# A helical minibinder against a Flavobacteriaceae DUF3291 protein

The binder covers a surface of the DUF3291 domain-containing protein from Flavobacteriaceae that is built mostly from loops. Tyrosines, tryptophans and an isoleucine offer nonpolar contact, among several acidic side chains and an arginine.

Target sequence: MELLAETDKLKLEFEQELAVLTEKLSGKVLLEDEFYGNPNCGIIDSENKWAIIAGIHLTFWKLNQTKKYRNESFEWIHSLRMKNKKTVEILTDPWSEKSSIWELNTENAELKKIKDFTDYRNKEYFESVEW

Starting binder, 94 residues: NEILEDFRDDVREQFRNFNILLKRLIYKYKAALKRANGGAEAIAVIINYLIDLTRLILRFIRGLIRVVIDFILDLLGLSDNYEERRERRRERRQ

The two are predicted to dock like this:
Amino acid sequence: MELLAETDKLKLEFEQELAVLTEKLSGKVLLEDEFYGNPNCGIIDSENKWAIIAGIHLTFWKLNQTKKYRNESFEWIHSLRMKNKKTVEILTDPWSEKSSIWELNTENAELKKIKDFTDYRNKEYFESVEW
Amino acid sequence: NEILEDFRDDVREQFRNFNILLKRLIYKYKAALKRANGGAEAIAVIINYLIDLTRLILRFIRGLIRVVIDFILDLLGLSDNYEERRERRRERRQ
């Protein structure tokens, strides 16, 4: 199992194409999510109320429910970061012509494109991307 | 025909997923090869590329086989997950 994210109560890990969100004290599996290819990144809410797993698609887990996001403009999730307590910013494949920055509202699960991201289209691949 | 349209969409999705992951695999290993120090490291990069490429090809083949199986079962009326697959297709089309 490889680690994607961890808090005091939850851990998000993957083995090959299977991502697993686990409650640490009980060992209880809260979510299993299968990807095409390996998962790439993830975030767990600091208050343990929600989690995000991302790669070829994005999965939002909250209140024992899940929602998956995938469309033609939202095809590979390279990076996730917190904008504020309620909003996660999402960077899609920086080297793609469709590269863009999106926001997910963690209160209502709404996904919205913010802008195109053109900074890396002609640059050599590197794991760390400034955005 | 709805079943045939669903089959075409599922096949298209398999190719789309493969192309996205292949592109990223090539980008990753092209950069790793440029940064390799010496012939031994370059050979290791190439071997790891071939391993990852093989895994991706096998994933693609399994995906296509599953799409064909689901199509045949839908035609025969034997599918037990038809509603779940239809819901996923609706989500992709949005």
């Amino acid at each position: 199992m490889e680690l994607l994210a961890e808090t005091d109560k939850l851990k998000l890990e993957f083995e090959q194409e299977l991502a697993v969100l686990t409650e640490k004290l009980s060992g209880k599996v809260l979510l299993e999510d299968e990807f095409y290819g390996n998962p790439n990144c993830g975030i767990i809410d600091s208050e343990n109320k929600w989690a995000i797993i991302a790669g070829i698609h994005l999965t939002f887990w909250k209140l024992n429910q899940t929602k998956k996001y995938r469309n033609e403009s939202f095809e590979w999730i390279h990076s996730l970061r917190m904008k504020n307590k309620k909003t996660v910013e999402i960077l899609t494949d920086p080297w793609s012509e469709k590269s863009s920055i999106w926001e997910l509202n963690t209160e209502n699960a709404e996904l919205k494109k913010i802008k195109d991201f053109t900074d890396y289209r002609n640059k050599e691949y590197f794991e760390s991307v400034e955005w | 025909n709805e079943i045939l349209e669903d089959f075409r969409d599922d096949v298209r999705e398999q190719f789309r997923n493969f192309n996205i992951l292949l592109k990223r695999l090539i980008y990753k290993y092209k950069a790793a090869l440029k940064r390799a120090n010496g012939g031994a490291e370059a050979i290791a990069v190439i071997i790891n590329y071939l391993i990852d490429l093989t895994r991706l090809i096998l994933r693609f083949i399994r995906g296509l086989i599953r799409v064909v199986i689901d199509f045949i079962l839908d035609l025969l009326g034997l599918s037990d997950n038809y509603e779940e697959r239809r819901e996923r297709r609706r989500e992709r089309r949005q």

Binder helix 1 runs from target R70 and Y36, across I56 and W76, to W95 and Y125, while helix 2 reaches target E17. All structures and outcomes here are computed predictions, with no affinity measured. Each variant is made from the incumbent, the best design so far, and compared with it.

## 1. R24Q/Y27M

Relative to the starting design, R24Q/Y27M makes the predicted interaction neither stronger nor weaker. In helix 1, Q24 gives up arginine's salt bridge to target D93 and hydrogen bond to target H78, but hydrogen-bonds to target W76 and D93. M27 lies against target W95 and Y125 as the tyrosine does, suggesting that a ring is dispensable here. The starting design remains the incumbent.

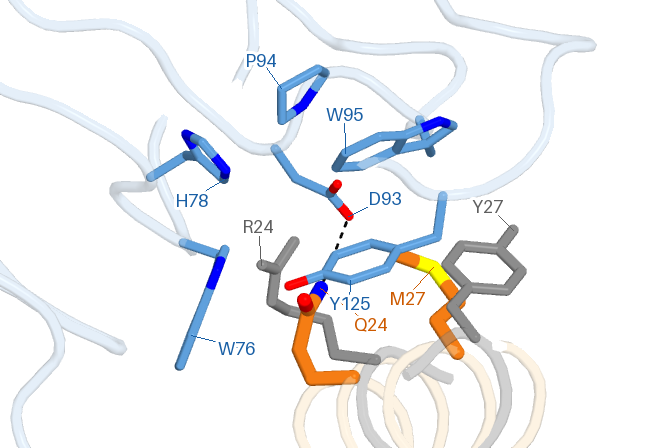
R24Q/Y27M near target W76, D93, W95 and Y125, with old side chains gray, new ones orange and target residues blue. Dashes in these pictures mark polar contacts in a single prediction; the text follows the consensus of the predictions, so the two can differ.

## 2. I20M/R24Y

The modelled interface after I20M/R24Y is plausibly far less stable. Binder Y24 spreads over target W76, H78, D93 and W95 but cannot form a salt bridge. Binder positions 20 and 21 both lose contact with target I56. Disturbed nonpolar packing may explain the drop, though either replacement could be responsible. Neither is kept.

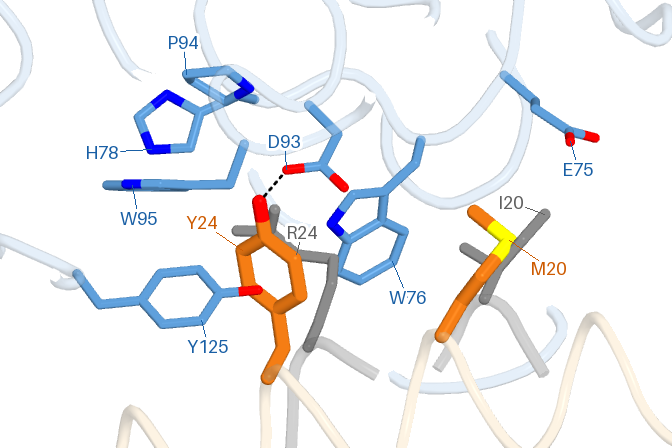
I20M/R24Y beside target E75, W76, H78, D93 and W95.

## 3. N17D/K28R

For N17D/K28R, the call on predicted binding is strongly unfavorable. Binder D17 turns a hydrogen bond with target R70 into a salt bridge but loses contact with target Y36. Binder R28 leaves target Y125 and only grazes target N38. The new charge pair may not repay the lost aromatic packing. The incumbent stands.

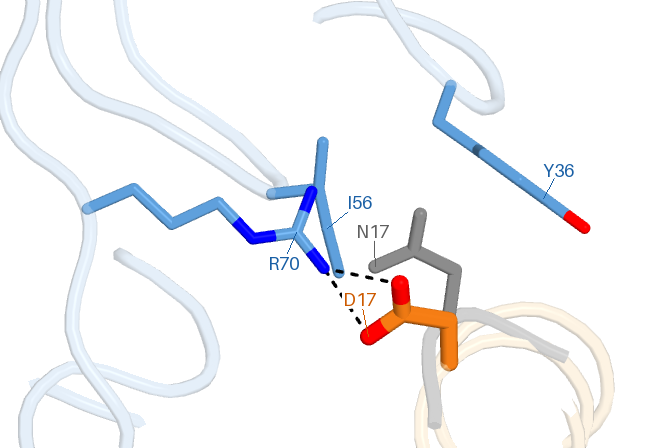
N17D among target Y36, I56 and R70.

## 4. Q14D/Y27R

Binding after Q14D/Y27R is predicted to be stronger. The shorter D14 keeps the hydrogen bond to target Y36, adds one involving the backbone and settles against that residue. R27 preserves contact with target W95 and Y125, as arginine's flat, charged tip often can with aromatic rings. The closer fit at target Y36 may help, but the two effects are not separated. This variant becomes the incumbent.

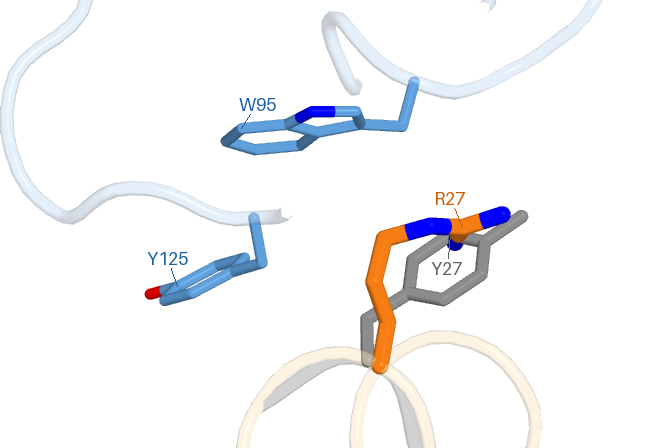
Y27R beside target W95 and Y125.

## 5. E13L/R92S

Relative to the incumbent, E13L/R92S leaves the computed interaction about as strong. L13 in helix 1 loses the salt bridge to target R70, and S92 in helix 3 only brushes that arginine, where R92 rests against it. Neither original contact appears essential. The replacements are not carried forward.

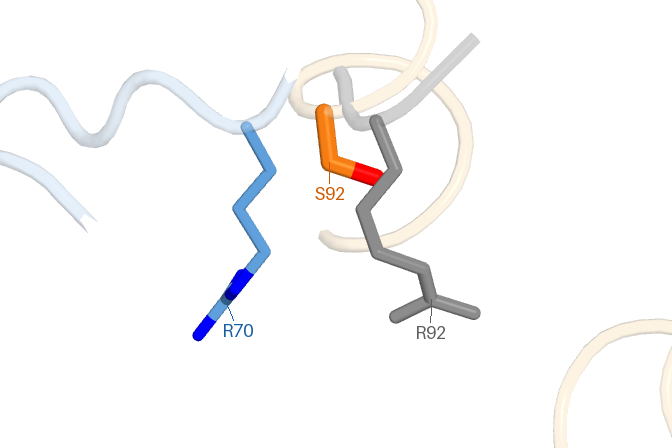
R92S near target R70, with the old binder overlaid on the new pose.

## 6. K28R/E91D

After K28R/E91D, the modelled interface is plausibly as stable as before. This time binder R28 stays against target Y125, while D91 in helix 3 loses only glancing contacts. This casts suspicion on N17D in variant 3, although the surrounding sequence differs. The incumbent is unchanged.

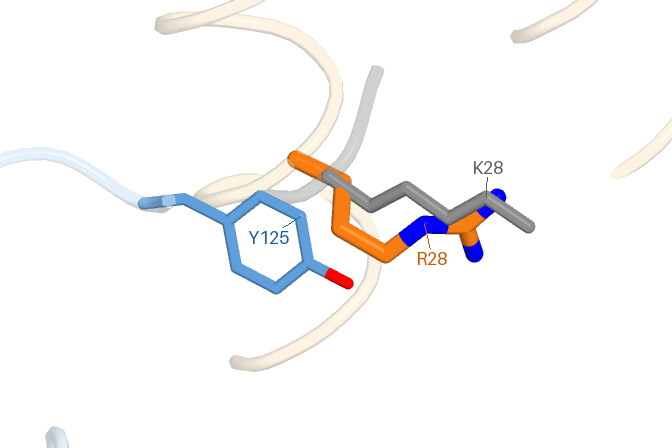
K28R next to target Y125.

## 7. R16Y/K34R

The predicted effect of R16Y/K34R on binding is neutral. Binder position 16 trades hydrogen bonds with the backbone of target N71 and E72 for one with target E75. Further along helix 1, R34 turns a faint contact with target E124 into a salt bridge. These changes may cancel or may each matter little, and neither is retained.

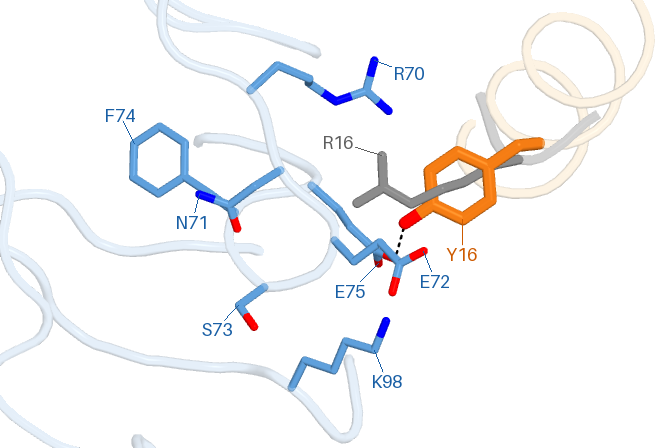
R16Y along the target loop from R70 to E75.

## 8. R16E/R27I

Binding after R16E/R27I is expected to be about the same. Binder E16 lets go of target N71 and E72, and binder E13 loses its bridge to target R70. I27 still meets target W95 and Y125, as tyrosine, methionine and arginine do, so this position seems to accept varied packing surfaces. The incumbent stays.

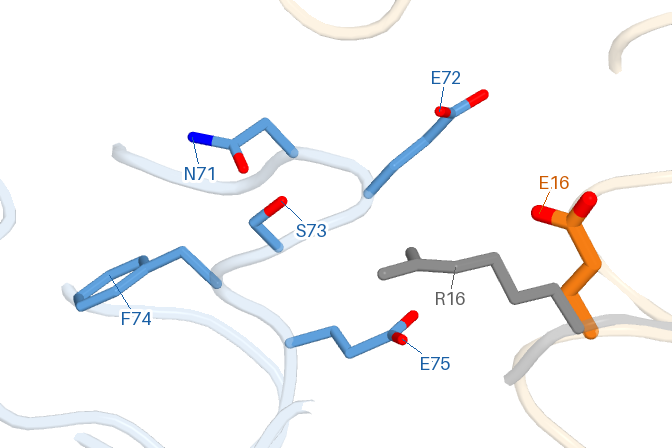
R16E by the target loop from N71 to E75.

## 9. R24Q/R35Q

Relative to the incumbent, R24Q/R35Q makes the predicted interaction weaker. Q24 remains against target W76, with a hydrogen bond replacing the salt bridge to target D93. Q35 loses both the hydrogen bond to the backbone of target Y125 and the contact with target F126. Since R24Q is tolerated in variant 1, losing arginine's reach at position 35 is the likelier cause. Both replacements are dropped.

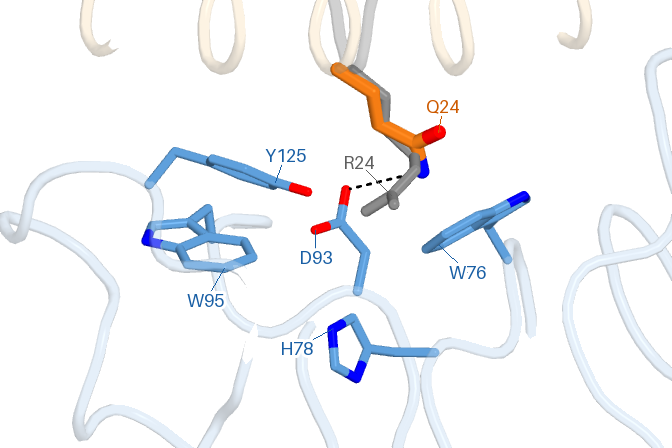
R24Q with target W76, H78, D93, W95 and Y125.

## 10. E13Q/R55I

The computed interface after E13Q/R55I is plausibly no more or less stable. Q13 gives up the bridge to target R70, again without evident cost. Position 55 in helix 2 holds no lasting contact as either arginine or isoleucine in this comparison. Neither replacement is adopted.

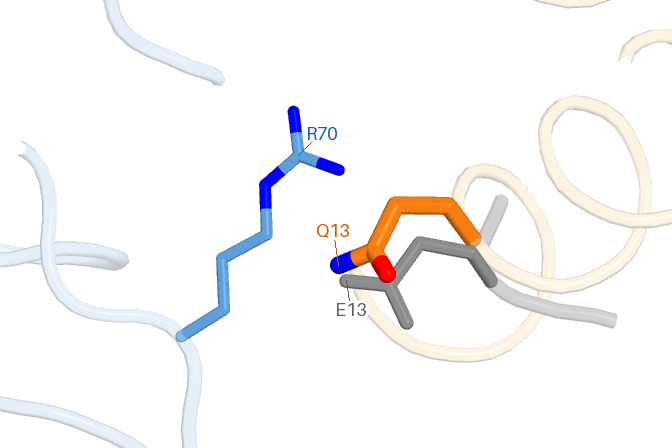
E13Q near target R70.

## 11. K28I/R59I

For K28I/R59I, the call on predicted binding is favorable. I28 keeps contact with target Y125, and I59 in helix 2 stays against target E17 and Y36 while giving up the salt bridge to E17. Branched nonpolar side chains may suit these tyrosines better than flexible, charged ones, though neither replacement is tested alone.

Charge pairs also shift: binder R27 takes over from R24 in bridging to target D93, and binder R66 pairs with target E34. This variant becomes the incumbent.

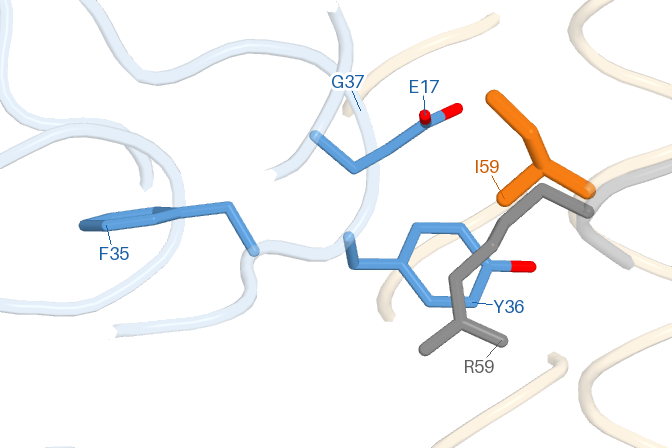
R59I beside target E17, F35, Y36 and G37.

## 12. D9E/N17L

Predicted binding after D9E/N17L is about the same. Binder position 9 has no persistent partner before or after. L17 loses the hydrogen bond to target R70 but touches it along with target Y36 and I56. Set beside aspartate in variant 3, this suggests that an uncharged side chain against target Y36 matters more than the polar bond. The incumbent holds.

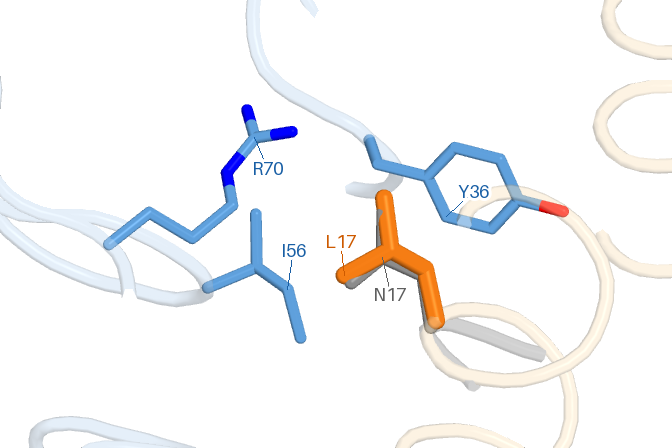
N17L among target Y36, I56 and R70.

## 13. R16E/L21A

Relative to the incumbent, R16E/L21A weakens the modelled interaction. E16 again releases target N71 and E72, a loss tolerated in variant 8. A21 no longer reaches target Y36, I56 and W76, the hydrophobic patch that leucine covers, so L21A is the more probable cause. The variant is discarded.

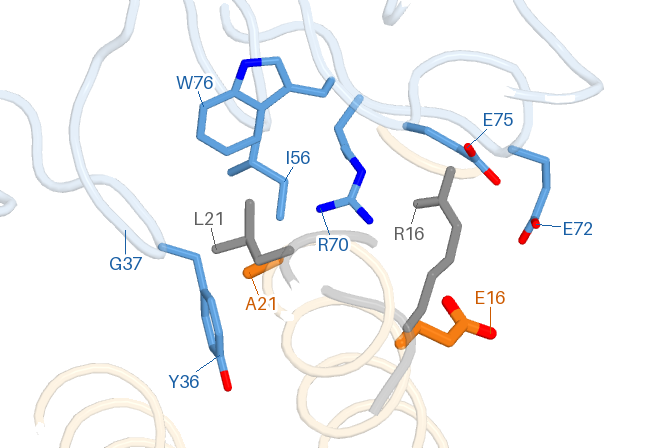
R16E/L21A with target Y36, I56, R70, E72 and W76.

## 14. R62Q/R66K

After R62Q/R66K, the predicted interface is plausibly as stable as before. Helix 2 loses the salt bridges from R62 to target E17 and from R66 to target E34, and neither new side chain finds a regular partner. Competition from water may make such bridges worth little. The incumbent keeps both arginines.

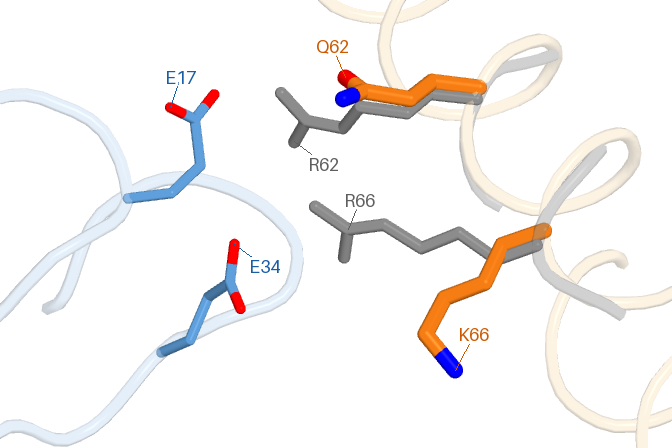
R62Q/R66K near target E17 and E34.

## 15. I59V/R62E

The computed effect of I59V/R62E on binding is neutral. The smaller V59 loses target E17 but retains target Y36, consistent with the tyrosine being its more important partner. E62 gives up the bridge to target E17 and puts a negative charge near target E34; the contacts do not explain why this costs so little. The incumbent is retained.

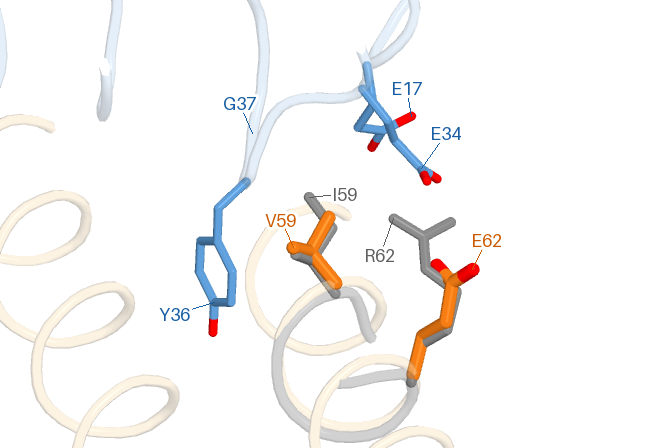
I59V/R62E with target E17, E34, Y36 and G37.

## 16. K34H/E91H

Binding after K34H/E91H is predicted to be much the same. H34 rests against target E124 and hydrogen-bonds to it, where lysine only grazes it. H91, like the glutamate before it, skims target R70. As in variant 7, a closer contact at binder position 34 brings no evident gain. Neither replacement is kept.

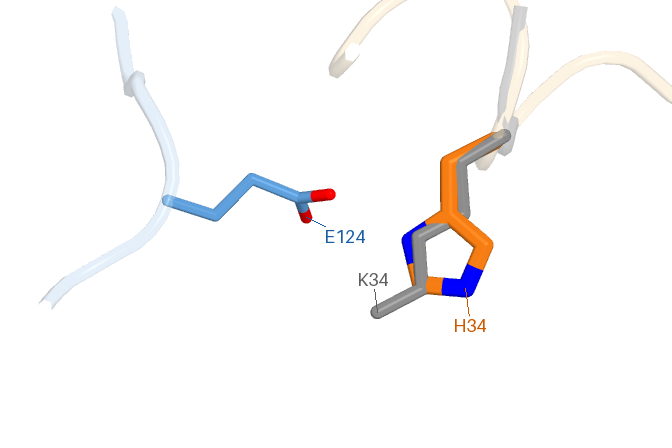
K34H next to target E124.

## The best design and what the predictions favor

The best design is variant 11, which carries Q14D/Y27R/K28I/R59I. It is predicted to bind far better than the start, with a confidently modelled interface.

Final sequence: NEILEDFRDDVREDFRNFNILLKRLIRIYKAALKRANGGAEAIAVIINYLIDLTRLILIFIRGLIRVVIDFILDLLGLSDNYEERRERRRERRQ

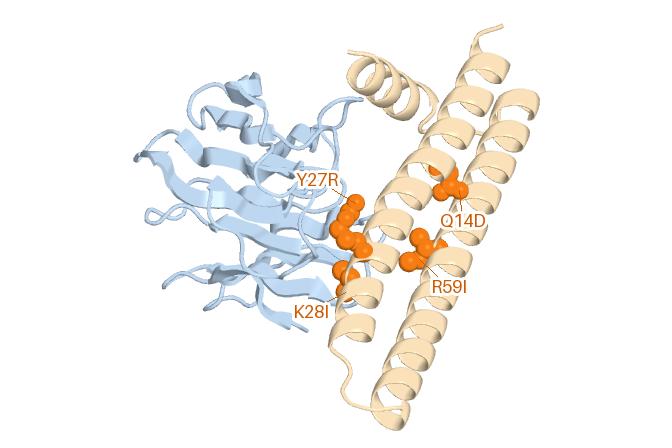
The final complex, with the target pale blue, the binder pale orange and side chains that differ from the start as orange spheres.

The predictions favor covering the target's aromatic and nonpolar residues. At the center, binder I20 and L21 supply aliphatic bulk against target I56, with L21 also reaching target Y36 and W76. Around target Y36, the favored binder has a short hydrogen-bonding aspartate at 14, an uncharged asparagine or leucine at 17, and a branched isoleucine or valine at 59. Further along, binder R27 lies against target W95 and Y125, I28 also covers that tyrosine, and the long R35 reaches its backbone. Because replacements come in pairs, these individual preferences remain inferences.

Polar contacts from binder positions 13, 16, 34, 62 and 66 can change with little predicted effect. The changes to avoid, judging from the variants predicted to be weaker, are shrinking L21, shortening R35 to glutamine, combining methionine at 20 with tyrosine at 24, and introducing a charge at 17 at the expense of packing against target Y36.